# Side-chain swaps in a nanobody against a Burkholderiaceae ester cyclase

The target is an ester cyclase from Burkholderiaceae, possibly one domain of it: MEHLHEMPHSPQRRLIVDFYRAIAAHDIELLRTVVSRDWQYIPAISNDQFGPDQLIPAFKRLASGLRKMKIDLLDVLVSDDRVAVRASVSGTQIGPIIGVAATSKPIKFAVHAFHEVKNGKIMRTWHLEDWLSVLQQIGRTP

The starting nanobody, numbered sequentially rather than by an antibody scheme: DVQLQASGGGSVQAGGSLRLSCVASQNIEYTLIAGWYRQVPGSQRERVALIFMGVIFRAGSVEGRFTISRDNAKNSIYLQMNNLKPEDSAVYYCRAALFGSYWGQGTQVTVSS

Backbone model:
């Protein structure tokens, strides 16, 4: 089950669930409705900030590279304007992932994120992916 | 530690070309962010051309003129700069990031009118 159980009525929780659902389903229209036009995506390793125009193609490429891509939300914790997420992403690598050509191997990796919500939209996302585990699963060591 | 060595800068007339090279001391094939930034004194470092999660970003001011490429066998990232303009004058820094974030030392590009 993509969700642990039926969720409480929290606008912030629903917004975040829709965000990850949109990514997994290649639903670009939904994705654009849940993020602010000023949305800033901040990879854990970088001070760079990416907006929707850079991130949406990147998510589309990722989703196209993982057959049967699934995002399981393991924890969604809401405090005021912040939402913390622990998730698991899985799929079969049928396209390039972080510079590695398709291996046809199944992969599963952890995602931890913090989201800032303002005016009913995701304004900022700090996102961490376990890329080391991905490399190990597809036979590449760093 | 990953060490990045940037080179290929120099002085050139407007309309000219330069090719910047960034050689890494270790394999950088598996990077989240790889590419080039530039900085003029007194300004913040700005993105010029990046590969982010397999998607190429180029600043609008260099669109059609600059091409980023990578040669994994040589642990290298390149920036081909064509039709250079005086406003392209800056120190150019390469970057590679996946588990850590590493910067080259910079290479000066000076474009004369």
């Amino acid at each position: 089950m993509e969700h642990l159980h039926e969720m409480p009525h929290s606008p912030q929780r629903r917004l975040i669930v829709d965000f990850y659902r949109a990514i997994a389903a290649h639903d670009i229209e939904l994705l654009r409705t849940v993020v602010s036009r000023d949305w800033q995506y901040i990879p854990a390793i970088s001070n760079d900030q990416f907006g929707p125009d850079q991130l949406i193609p990147a998510f589309k490429r990722l989703a196209s590279g993982l057959r049967k891509m699934k995002i399981d939300l393991l924890d969604v914790l809401v405090s005021d304007d912040r939402v913390a997420v622990r998730a698991s992403v899985s799929g079969t690598q049928i396209g390039p992932i972080i510079g590695v050509a398709a291996t046809s191997k199944p992969i599963k990796f952890a995602v931890h994120a913090f989201h800032e919500v303002k005016n009913g939209k995701i304004m900022r996302t700090w996102h961490l992916e376990d890329w080391l585990s991905v490399l190990q699963q597809i036979g590449r060591t760093p | 530690d990953v060490q990045l060595q940037a080179s290929g800068g120099g002085s050139v007339q407007a309309g000219g070309s330069l090719r910047l090279s960034c050689v890494a001391s270790q394999n950088i094939e598996y990077t989240l962010i790889a590419g080039w930034y530039r900085q003029v004194p007194g300004s913040q470092r700005e993105r010029v051309a990046l590969i982010f999660m397999g998607v190429i970003f180029r600043a609008g001011s260099v669109e059609g003129r600059f091409t980023i490429s990578r040669d994994n066998a040589k642990n290298s990232i390149y920036l081909q700069m064509n039709n250079l303009k005086p406003e392209d004058s800056a120190v150019y820094y390469c970057r590679a990031a996946l588990f850590g974030s590493y910067w080259g030392q910079g290479t000066q590009v000076t474009v004369s009118s």

All structures and outcomes here are computed predictions, not measurements.

## F to L at position 52, G to Y at position 54

In the binder's CDR2, F52 lies against target Y41, F50, L55 and A58, while the G54 backbone hydrogen-bonds to target R61. Modelling the two swaps suggests poorer binding, so the start remains the running best.

L52 keeps only target F50, and Y54 trades R61 for target P96 and G99. Leucine probably covers too little of the surface the ring occupied, though either swap could be responsible.

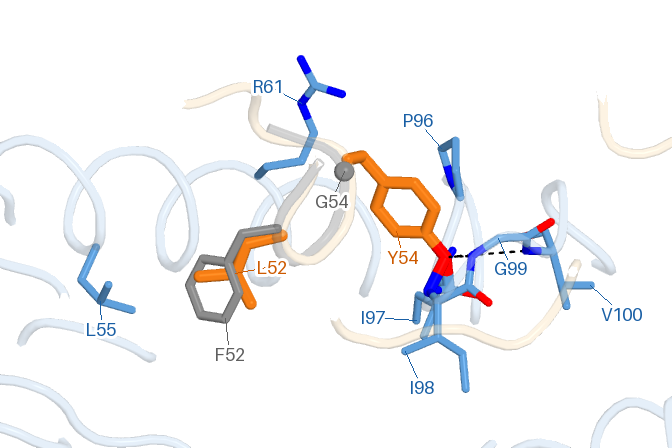
F to L at position 52 and G to Y at position 54, with old side chains gray, new ones orange, and target residues including L55, R61, P96 and G99 blue. Only one of the repeated predictions is pictured each time, with dashes for its possible hydrogen bonds; the description keeps to bonds found in a majority of the models.

## G to N at position 54, G to F at position 100

Binder G54 holds target R61, whereas G100 in CDR3 has no steady partner. Against the running best, this candidate is predicted to bind about equally well, and is set aside.

N54 preserves the backbone bond and F100 only grazes target I45, so neither side chain seems to add much.

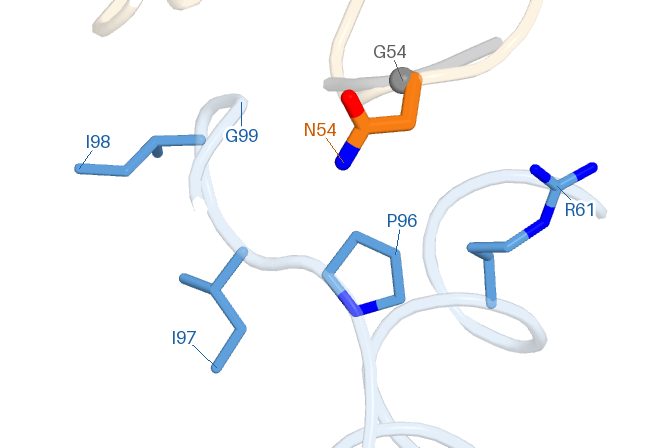
G to N at position 54, with target R61 and P96 through G99.

## F to H at position 52, G to P at position 100

These swaps replace the binder's ring beside target Y41, F50, L55 and A58, and its unengaged CDR3 glycine. They are likely very detrimental to binding and are dropped.

The binder cannot be placed reliably, leaving no contacts to interpret. A polar ring on a greasy patch, or proline distorting CDR3, could be the cause.

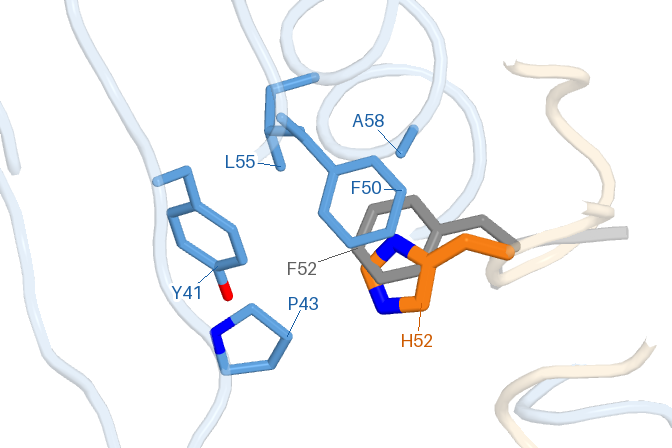
F to H at position 52, with target Y41, F50, L55 and A58.

## G to L at positions 54 and 100

Leucine replaces both binder glycines, one bonded to target R61 and one free. Binding should stay about the same, and the glycines remain.

L54 meets target R61 and P96, and L100 skims I45. Losses elsewhere, including binder L32's contact with target W131, may offset these gains.

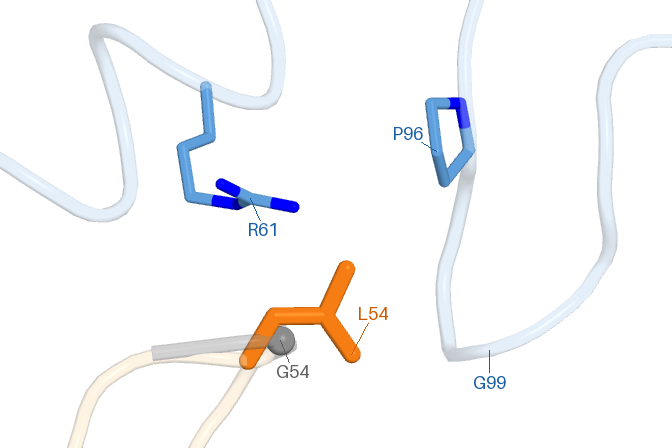
G to L at position 54, with target R61, P96 and G99.

## L to V at position 32, R to K at position 95

Binder L32 in CDR1 touches target I45 and W131, while R95 in CDR3 hydrogen-bonds to target S46 and forms a salt bridge with D48. The calculation suggests better binding, and this candidate becomes the running best.

Both new residues keep those partners, and binder M53 now reaches target W131. Smaller side chains may let the loops settle closer, but neither swap can be credited alone.

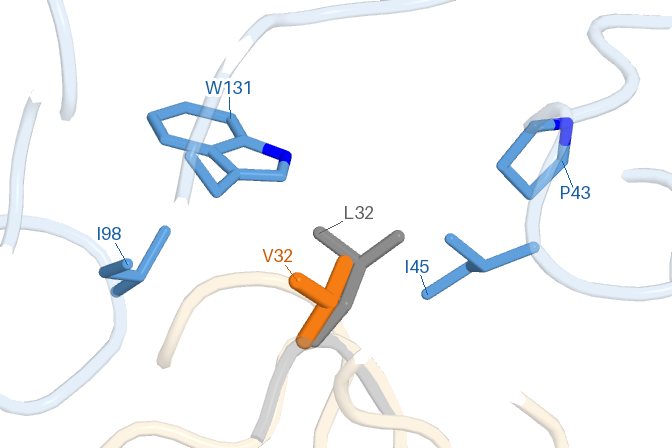
L to V at position 32, with target P43, I45, I98 and W131.

## G to A at position 54, A to L at position 97

Binder G54 now only brushes target R61, and A97 in CDR3 rests on target I45. Against the running best, enlarging both is predicted to give a much poorer binder, so neither swap stays.

A54 contacts R61, but L97 scarcely engages target I45 and S46, and binder V32 loses I45. Since position 54 has accepted larger residues, crowding at 97 is the likelier cause.

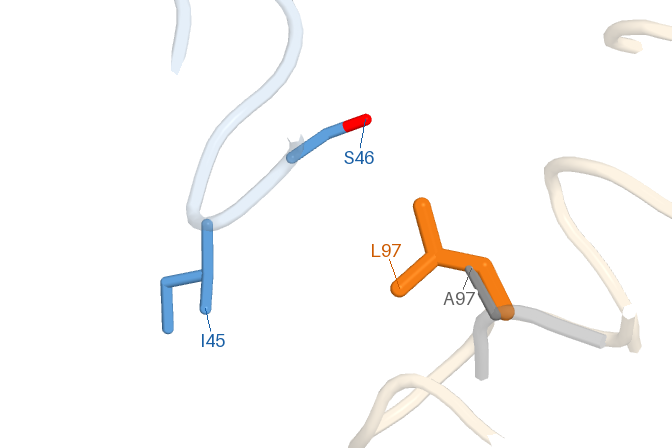
A to L at position 97, with target I45 and S46.

## F to M at position 52, S to Y at position 101

Binder F52 covers target Y41, F50, L55 and A58, and S101 in CDR3 hydrogen-bonds to the target's I45 backbone. This pair is likely detrimental to binding and is discarded.

M52 retains only target F50, while Y101 gives up the hydrogen bond to lean on target S46. Both losses plausibly matter.

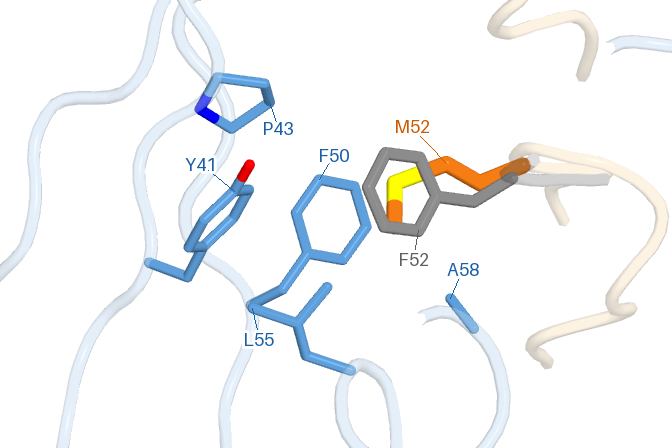
F to M at position 52, with target Y41, F50, L55 and A58.

## V to Y at position 32, G to E at position 54

Binder V32 sits against target I45 and W131, with G54 just within reach of target R61. With these swaps, binding should hold roughly level, so the running best stands.

Y32 adds target P43 and a hydrogen bond to E129. E54 bonds to target R61 and the backbone of I98 and G99. The cost of stripping water from these polar groups may cancel the extra contacts.

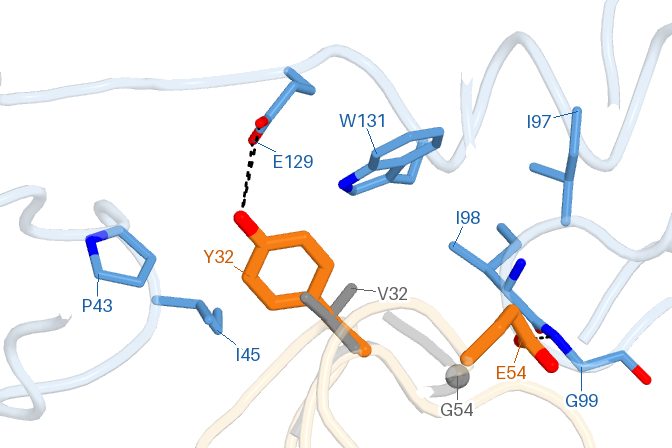
V to Y at position 32 and G to E at position 54, with target P43, I45, I98, G99, E129 and W131.

## F to M at position 52, F to V at position 99

Binder F52 occupies the patch around target F50, and F99 in CDR3 lies across target W131, L132, L135 and P142. Modelling suggests poorer binding, and both rings stay.

M52 reaches only target F50 and L55. V99 loses all the old ring's partners, although binder L98 picks up L135. Neither replacement seems to match a broad aromatic face.

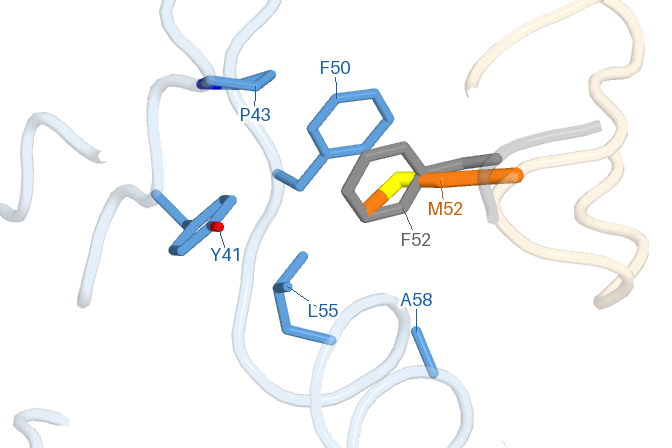
F to M at position 52, with target Y41, P43, F50 and L55.

## E to Q at position 29, F to E at position 52

Binder E29 in CDR1 forms a salt bridge with target R140, and F52 contacts target Y41, F50, L55 and A58. The swaps are predicted to leave a far poorer binder and are not kept.

No trustworthy arrangement of the complex emerges. A carboxylate facing a hydrophobic patch is the natural suspect, though removing the salt bridge could contribute.

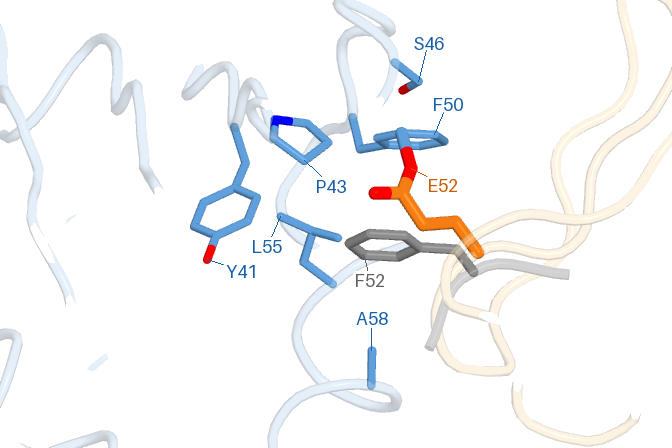
F to E at position 52, with target Y41, F50, L55 and A58.

## Y to F at position 30, M to F at position 53

Binder Y30 touches target V100, L135, R140 and P142, while M53 touches target L62 and W131. This pair is likely neutral for binding and is left behind.

F30 keeps its neighbours and adds target T141, suggesting the hydroxyl is dispensable. F53 retains W131 and exchanges L62 for target A58 and I98, apparently an even trade.

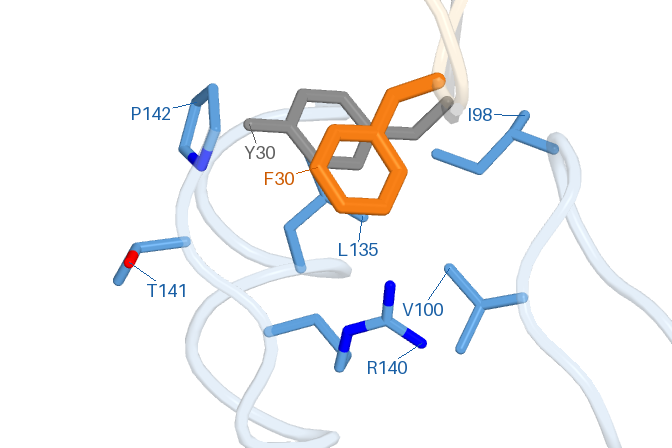
Y to F at position 30, with target V100, L135, R140, T141 and P142.

## E to Q at position 29, F to I at position 57

Binder E29 pairs with target R140, and F57 in CDR2 rests on target Q54. When both swaps are applied, binding should strengthen, making this the running best.

Q29 only brushes target I98 and G99, so its old salt bridge appears expendable. I57 touches target F50 as well as Q54, and binder R47 gains a salt bridge to target D48. The branched side chain may fit better here, though its effect is not isolated.

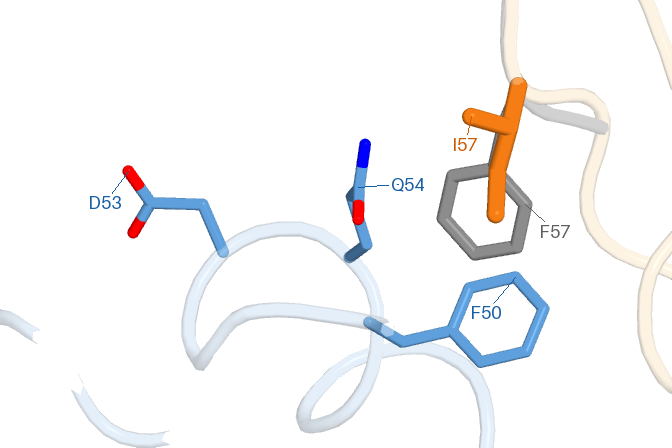
F to I at position 57, with target F50, D53 and Q54.

## Y to F at position 30, F to V at position 52

Binder Y30 now meets target V100, L135, R140 and T141, while F52 still spans target Y41, F50, L55 and A58. The calculation suggests much poorer binding, and the candidate is dropped.

F30 keeps most of its partners, but V52 reaches only target F50, and binder R47 loses its salt bridge. Valine is probably too short to replace the ring.

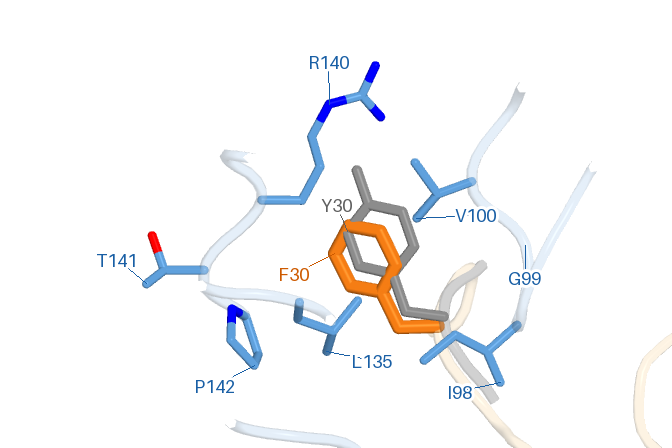
Y to F at position 30, with target V100, L135, R140 and P142.

## I to V at position 33, L to G at position 98

Binder I33 touches target D48 and F50, and L98 leans on target W131. Trimming both is predicted to give a poorer binder, so neither swap carries forward.

V33 shifts to target S46, positions 98 and 32 both lose target W131, and binder S101 loses its hydrogen bond. Less hydrophobic bulk and a floppier CDR3 could each contribute.

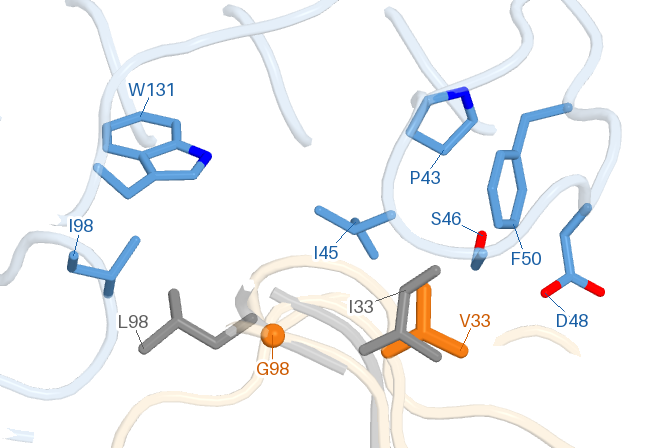
I to V at position 33 and L to G at position 98, with target I45, S46, D48, F50 and W131.

## F to Y at position 52, M to L at position 53

Binder F52 contacts target Y41, F50, L55 and A58, and M53 now touches only target W131. These swaps are likely beneficial for binding, and the candidate becomes the running best.

Y52 keeps target F50 and A58, while L53 spans A58, F59 and W131. Binder I33 gains target I45, and V55 gains R61. Because Y41 and L55 drop out, the ring itself may matter more than those particular contacts, with leucine perhaps filling the space beside it.

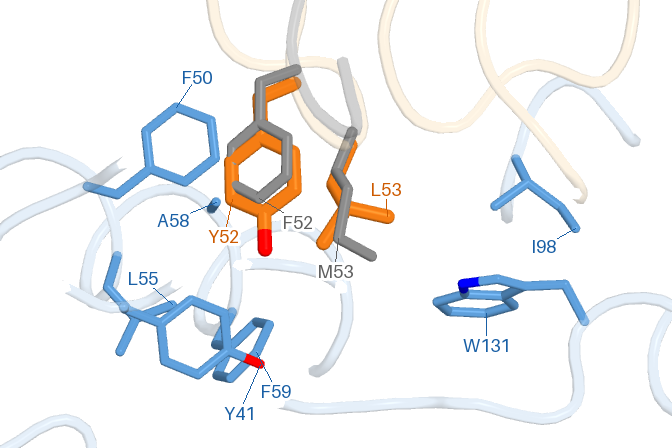
F to Y at position 52 and M to L at position 53, with target F50, A58, F59 and W131.

## Y to H at position 30, A to V at position 34

Binder Y30 lies against target G99, V100, L135 and R140, while A34 makes no lasting contact. Binding should remain about unchanged, and the running best stands.

H30 keeps L135 and R140 and hydrogen-bonds to the target's I98 backbone, perhaps compensating for the smaller ring. V34 still has no steady partner.

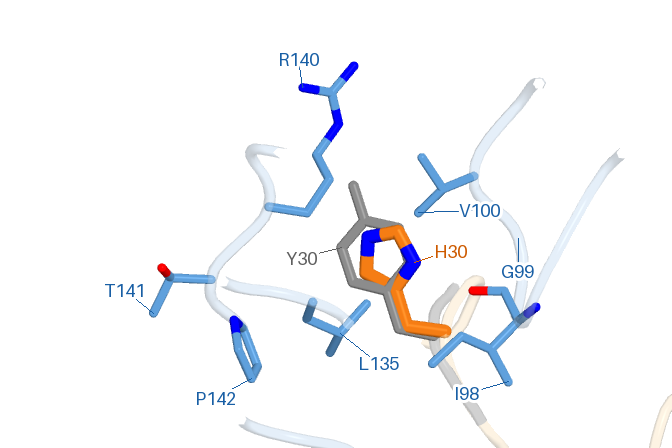
Y to H at position 30, with target I98, L135 and R140.

## L to P at position 50, L to I at position 53

Binder L50 touches target F50, and L53 touches target A58, F59 and W131. Modelling suggests far poorer binding, and both leucines stay.

P50 still meets target F50, and I53 trades F59 for L62 and I98. Elsewhere, binder I33 loses target F50, R47 its salt bridge, and F99 target W131, despite a new hydrogen bond from Y52 to target Y41. Proline may distort the start of CDR2, though isoleucine could share the blame.

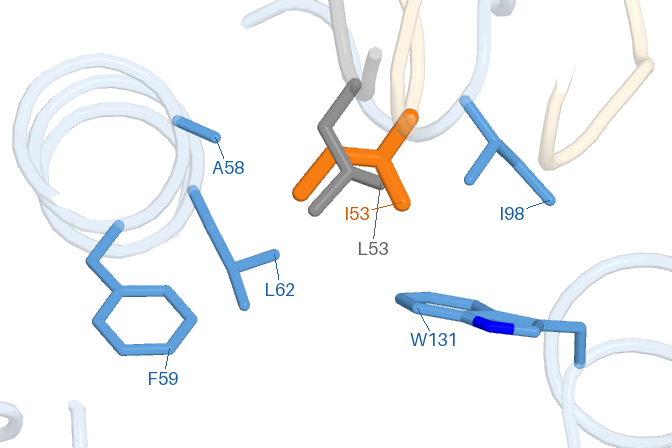
L to I at position 53, with target A58, F59, L62, I98 and W131.

## The final design and what the target favors

The best design overall: DVQLQASGGGSVQAGGSLRLSCVASQNIQYTVIAGWYRQVPGSQRERVALIYLGVIIRAGSVEGRFTISRDNAKNSIYLQMNNLKPEDSAVYYCKAALFGSYWGQGTQVTVSS

It carries E to Q at position 29, L to V at 32, F to Y at 52, M to L at 53, F to I at 57 and R to K at 95. Its interface is modelled with confidence, and it is predicted to bind far better than the start.

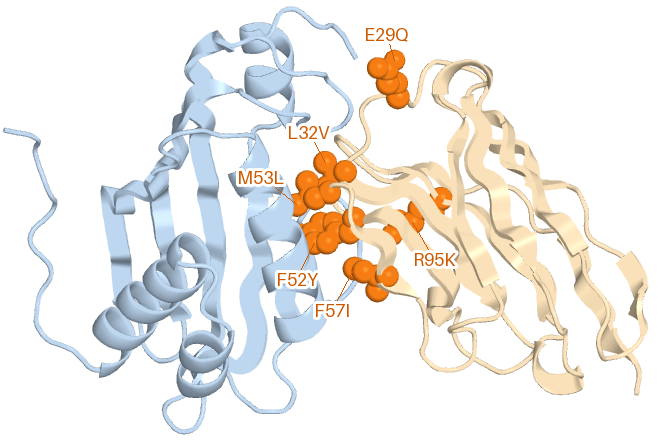
The final complex, with the target pale blue, the binder pale orange and the changed side chains as orange spheres.

The predictions favor a six-membered aromatic ring at binder position 52, against target F50 and A58. Around it they favor aliphatic side chains: binder I33, L50 and I57 on target F50, and V32, L53 and L98 on target W131. Rings at binder positions 30 and 99 cover the target's C-terminal region, and a small residue at 97 suits target I45. The main polar anchor is target D48, held by binder Y37 and the positive charges at 47 and 95, with S101 bonding to the target backbone nearby.

Because the swaps come in pairs, individual preferences remain inferences. Extra bulk at binder positions 54 and 100 brings no predicted gain. The predictions argue against aliphatic, charged or histidine side chains at 52, proline at 50 or 100, large residues at 97 or 101, and trimming the hydrophobic side chains at 33, 98 and 99.